The target is a DUF3237 family protein from Acaryochloris, or possibly one domain of it. Its binding site combines a short helix with neighboring strands and loops, and the binder is a helical miniprotein of 92 residues.

Target sequence: MTSLTRTVTAAAFESVASGQLGFTNMVDYGITLPELASGTTPPPQGARFDLSLEGQLTGPITGKMLATDYINVRADGRFELNMFGQITTTDGALISFEGHGVSVHKSDGTEGVRMSVKLVTQSSEYAWVNSVTFIAEGIVDSAANTLAMSLLR

Starting binder sequence: ITVEEVLAQYKKAKRRGLTKEAREELARFLRRAAKEAKRDGDAMLLFVVYLIHQDAGLKVGDLEESRKFAKKRAEARKEARRQARRAGRPFN

The predicted pose of the binder on its target:
């Protein structure tokens, strides 16, 4: 038997949370987003932004999310995302959120987001999240200052 | 007024700590820049002006200011992209 002869049937991802996260604060460390948007090249060490977000999630995990995305913009202009935060569920559980990924600037002017996500909790109600690797997919709406996000298993 | 000039004014306001006084000065300059940009059909300048309002608002926690020009910013962005395509210039 070889691993090359085994195929895993692709299953549809299941959404376990989705919602809108509004931008609430941003810090830069030199170059600004308006400068990058105007065509200024990121510095050799890259550009850095700390973007805070909050919003409500619905689905099997329902509650309020607070997070900060520690964004590195590479010299080639790609955004690396490092989002850390927490979800407070409506029944009072706390779930730690850690996501790492990228954003892709699309031709229609939107930003697509994709992250691998780890959730951690001591809640017995949500203990199932501790053994799942999640994917977050989303779209940034810069006009609304929001990230529309779905958390998928 | 150019994109470079509005960006320089924004960085000046940032060096002053984005105080209320610095932001008011910046806003007056940005209003003038927006008027000129509209008159001249300079969509990129207009987009950058509105993007500065968003960025400054987020930096000081003024969410109303950060969203104030959201529709106009989106419209200016679309037009700036169209103008860049006509001129053979890149724009994302």

Binder helices 1 and 3 meet the target's helical stretch from L33 to S38. Helix 3 also reaches the strand from F23 to D28, while helix 4 lies by target residues S142 to N145. All structures and outcomes here come from computation, and none has been measured in an experiment. Each candidate is compared with the parent sequence, the best design up to that point. Substitutions always refer to the binder.

## Candidate 1: D55M

Binder D55, in helix 3, packs against target P34 and sits near the like charge of target D28. Methionine is predicted to destabilize the complex severely, leaving no reliable binding mode. Removing a possible repulsion looks attractive, but aspartate's short, polar side chain may matter more here.

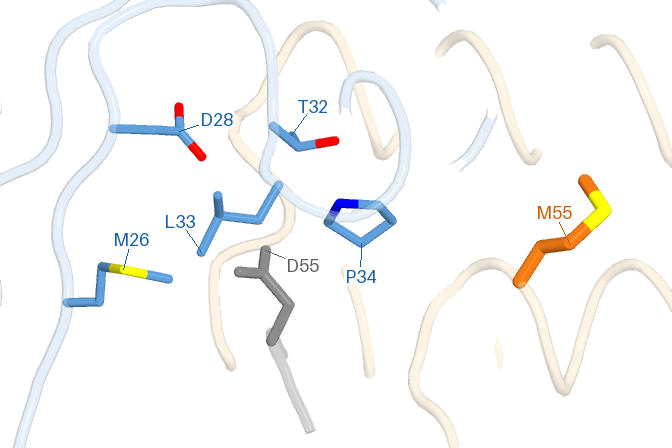
D55M overlaid on the parent's pose near target D28 and P34, with the old side chain gray, the new one orange and target residues blue. Each close-up shows one of several predicted models, with close polar atoms joined by dashes; the discussion ignores those that don't recur across predictions.

## Candidate 2: V48A

V48, also in helix 3, only grazes target S38. The alanine variant comes out far behind in the prediction and cannot be placed with confidence. So faint a contact does not explain the loss; valine may instead support the binder's own packing.

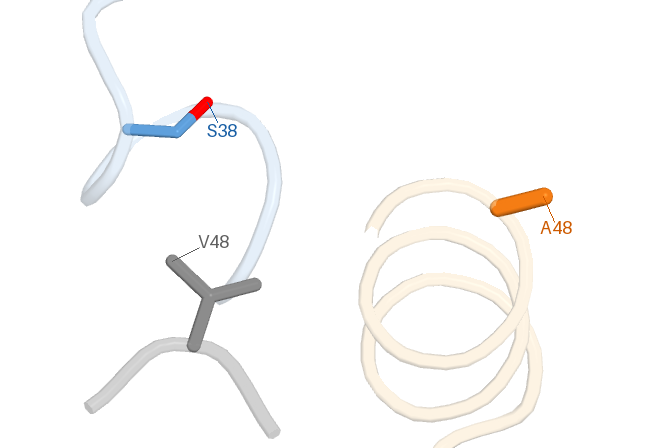
V48A overlaid on the parent's pose beside target S38.

## Candidate 3: D55E, L58I and R81L

D55 rests on target P34, and L58 packs against target F23 and M26, with a backbone hydrogen bond to the latter. R81, in helix 4, hardly reaches target H105. The modelled interface deteriorates sharply, and no dependable pose remains. A longer acid, a β-branched side chain and a lost positive charge arrive together, so none can be singled out.

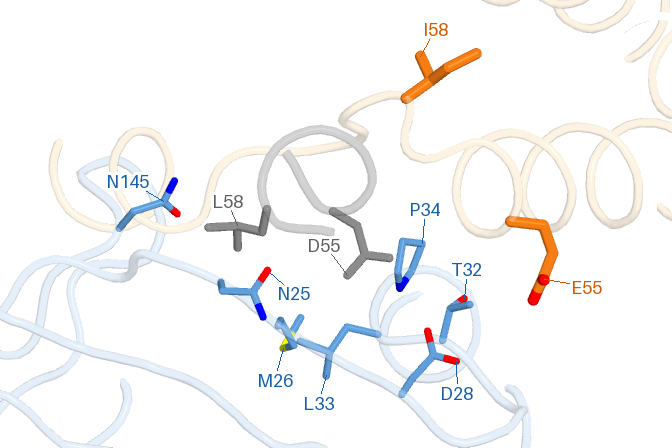
L58I and D55E overlaid on the parent's pose near target M26, D28 and P34.

## Candidate 4: K59P

Binder K59 lies against target D28 and forms a salt bridge with it. Proline is predicted to be strongly deleterious, with no convincing complex. It removes the charge and lacks the backbone NH that a helix uses for hydrogen bonding, either of which could be responsible.

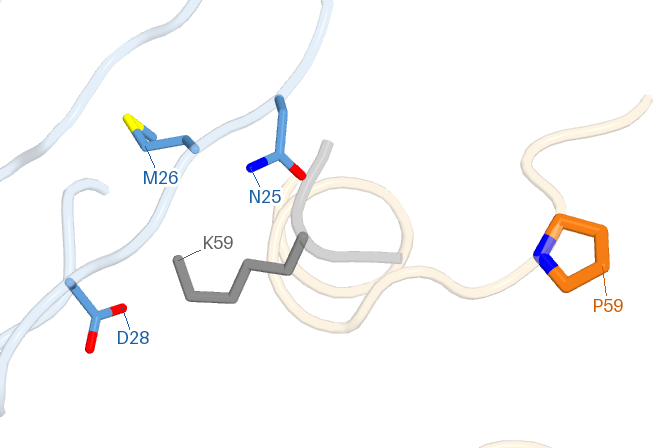
K59P overlaid on the parent's pose near target N25, M26 and D28.

## Candidate 5: R77Y

R77, in helix 4, brushes target H105 and G109. Tyrosine comes out ahead in the prediction and enters the parent sequence. The ring itself only skims H105, but binder Y10, M44 and A74 gain packing against target P34, S38 and A143, respectively. Backbone hydrogen bonds from binder L58 and S66 are lost. The benefit may come from a small resettling of the whole binder.

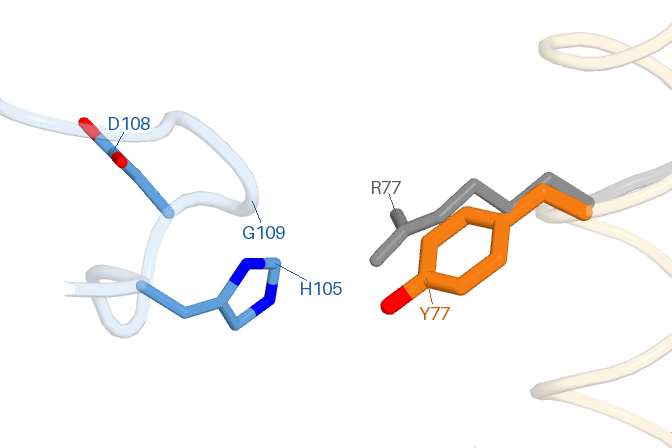
R77Y beside target H105, D108 and G109.

## Candidate 6: L7N

In helix 1, L7 packs against target P34 and E35. Asparagine is predicted to stabilize the complex and is carried forward alongside Y77. N7 keeps the E35 contact, gives up P34 and hydrogen bonds to target S38, while binder M44 loses its packing there. A small amide plausibly suits this polar side of the target helix better than leucine does.

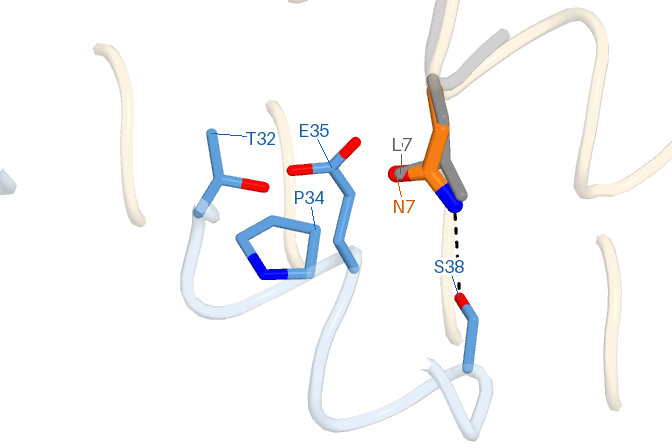
L7N near target P34, E35 and S38.

## Candidate 7: L51F

Binder L51, in helix 3, touches target P34. Phenylalanine is predicted to be neutral, so the parent sequence stays unchanged. The ring spreads across target L33, P34 and A37, but binder Y10 loses P34, and other contacts are traded elsewhere. These shifts may offset the broader hydrophobic coverage.

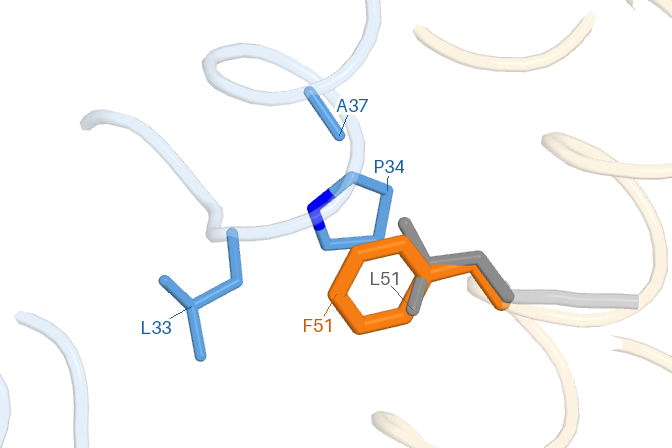
L51F against target L33, P34 and A37.

## Candidate 8: Y77R

In the current parent sequence, Y77 hydrogen bonds to target H105 and packs on G109. Restoring arginine is predicted to destabilize the complex greatly, and the pose becomes uncertain. Tyrosine's contacts seem important in this background. This candidate is simply the starting binder plus L7N, so the benefit of N7 appears to depend on the rest of the sequence.

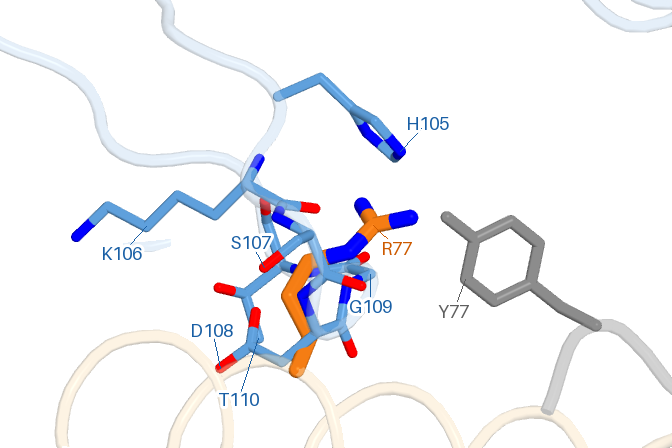
Y77R overlaid on the parent's pose near target H105 and G109.

## Candidate 9: K71R

K71, in helix 4, makes only glancing contact with target A143. The prediction is essentially unchanged, and lysine stays. Arginine is just as peripheral, while binder Q54 gains a hydrogen bond to target S142 and binder R73 loses one. Either long, basic side chain seems acceptable.

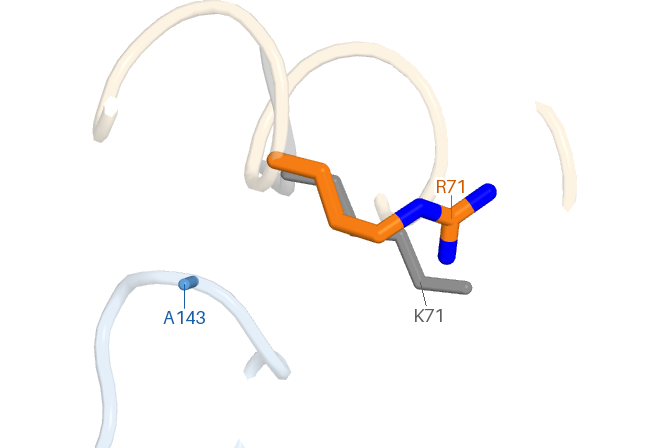
K71R beside target A143.

## Candidate 10: L58N, K59T and A70I

Binder L58 covers target F23 and M26, K59 touches M26 and pairs with D28, and A70 packs on A143. This combination falls far behind in the prediction, with no trustworthy placement. Lost hydrophobic packing, a lost salt bridge and crowding at position 70 are all plausible causes that this candidate cannot separate.

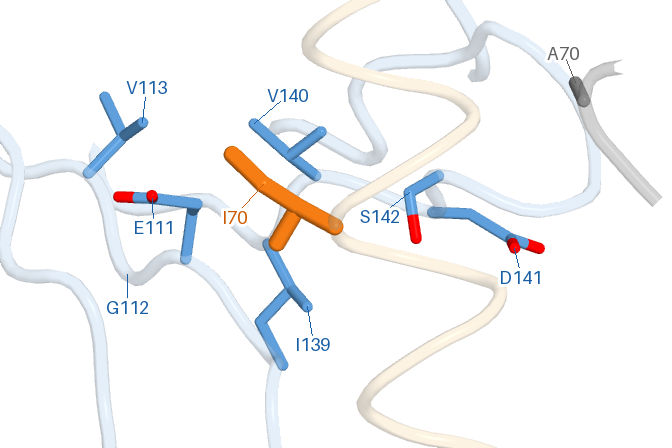
A70I overlaid on the parent's pose near target V113, I139, V140, D141 and S142.

## Candidate 11: N7L, V49L and A56V

N7 contacts target E35 and hydrogen bonds to S38, whereas binder V49 and A56 have no persistent target partners. The modelled interface deteriorates. L7 regains P34 but loses the hydrogen bond, and the other two positions still make no steady contact. This agrees with the earlier preference for asparagine, although the bulkier residues in helix 3 may contribute.

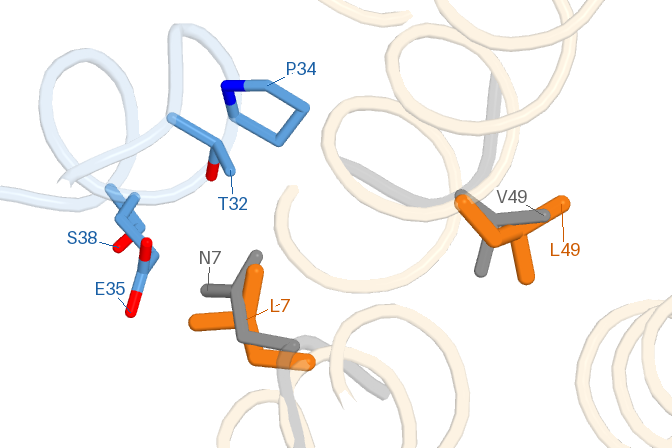
N7L and V49L, with target T32, P34, E35 and S38.

## Candidate 12: F47I, L51V and L58F

In helix 3, F47 packs on target A37, L51 on P34, and L58 on F23 and M26. Together the substitutions are predicted to be deleterious. V51 reaches L33, P34 and A37, and F58 spans F23 through M26, but I47 has no lasting contact. Binder Y10 and K14 also lose their packing on target T32. Wider coverage in one place may fail to repay losses in another.

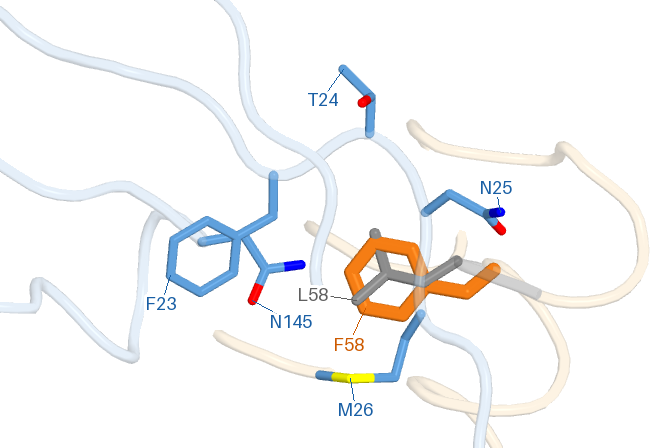
L58F against target F23, T24, N25 and M26.

## Candidate 13: L51F, Q54S and Y77R

Binder L51 touches target P34, Q54 hydrogen bonds to N145, and Y77 engages H105 and G109. The trio is predicted to be beneficial and, with N7 retained, defines the new parent sequence.

F51 covers L33, P34 and A37, S54 keeps the N145 hydrogen bond, and R77 makes only faint contact. Binder K14 gains a hydrogen bond to the backbone of target G30, and M44 and L58 add packing, though some contacts elsewhere disappear. Separately, L51F was neutral and Y77R strongly deleterious in the prediction. Perhaps the shorter serine lets the larger ring settle, but Q54S is never tested alone.

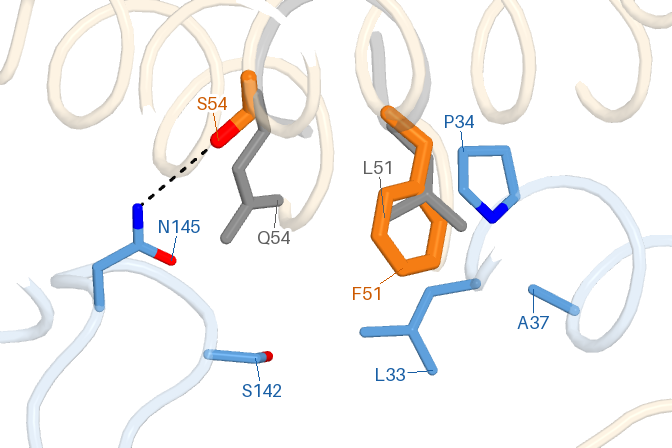
L51F and Q54S with target L33, P34, A37, S142 and N145.

## Candidate 14: K11R

K11, in helix 1, packs against target E35 and forms a salt bridge with it. Arginine makes no appreciable difference to the prediction and is not adopted. It preserves both interactions, suggesting that a positive charge with enough reach is what counts.

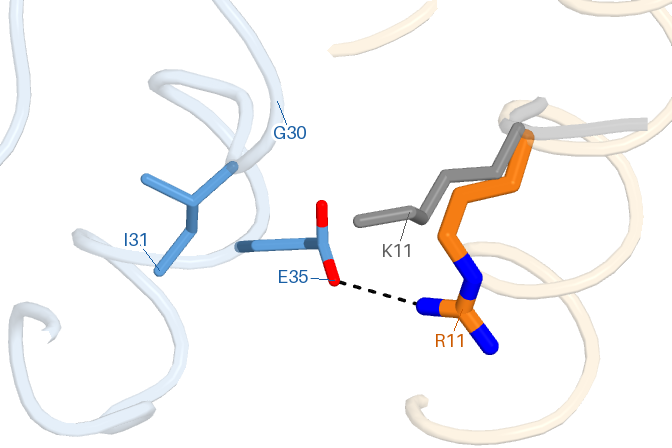
K11R near target G30, I31 and E35.

## Candidate 15: F51W, R77F and R81K

Binder F51 covers target L33, P34 and A37, R77 skims H105 and G109, and R81 hydrogen bonds to the backbone of S107 and D108. This candidate comes out behind in the prediction. W51 reaches no new partners, F77 only grazes G109, and K81 keeps just the S107 bond. Binder M44 and N92 also lose packing. Lysine may bridge the loop less well than arginine's branched tip, but its effect is not isolated.

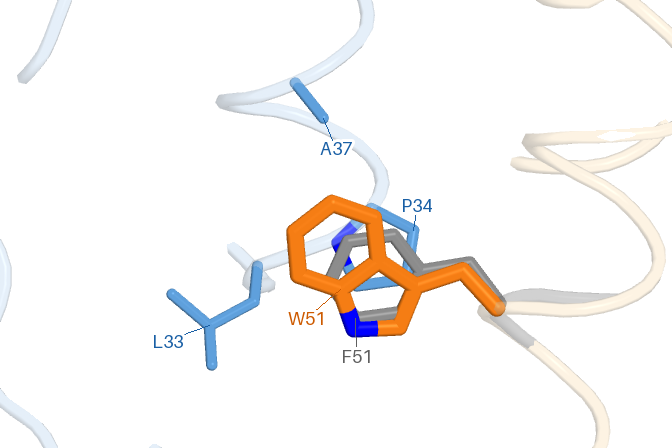
F51W against target L33, P34 and A37.

## What the predictions favor

The best design overall is candidate 13, which differs from the start by L7N, L51F and Q54S. It comes out far ahead of the starting binder in the prediction, with a confidently modelled interface.

Final binder sequence: ITVEEVNAQYKKAKRRGLTKEAREELARFLRRAAKEAKRDGDAMLLFVVYFIHSDAGLKVGDLEESRKFAKKRAEARKEARRQARRAGRPFN

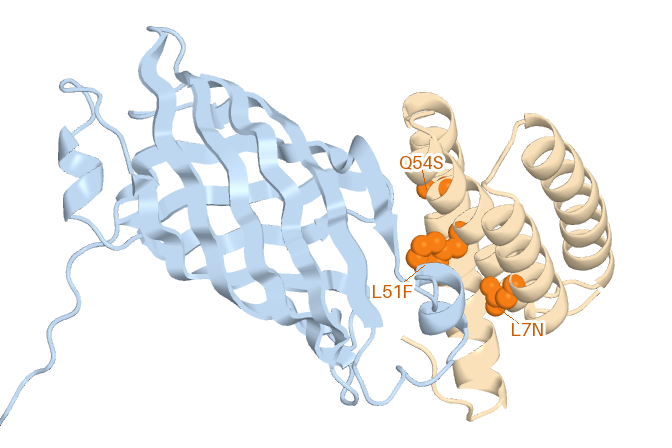
The final complex, with the target pale blue, the binder pale orange and side chains that differ from the start as orange spheres.

The predictions favor a hydrophobic center, with binder F47, F51 and I52 over target L33, P34 and A37, and L58 over F23 and M26. Around it, they favor positive side chains: lysine or arginine at binder position 11 for target E35, and K14 and K59 for D28. Polar residues complete the edge, with binder N7 bonding to target S38, binder S54, S66 and R73 to N145, and R81 to the backbone of S107 and D108. Several of these residues are never varied alone, so their roles rest on modelled contacts.

The substitutions to avoid are proline at binder position 59, alanine at 48 and methionine at 55, despite the like charge beside D55. Extra bulk or extra contacts do not reliably improve the prediction, and the preferred residue at position 77 depends on the surrounding sequence, so substitutions are best judged in combination as well as singly.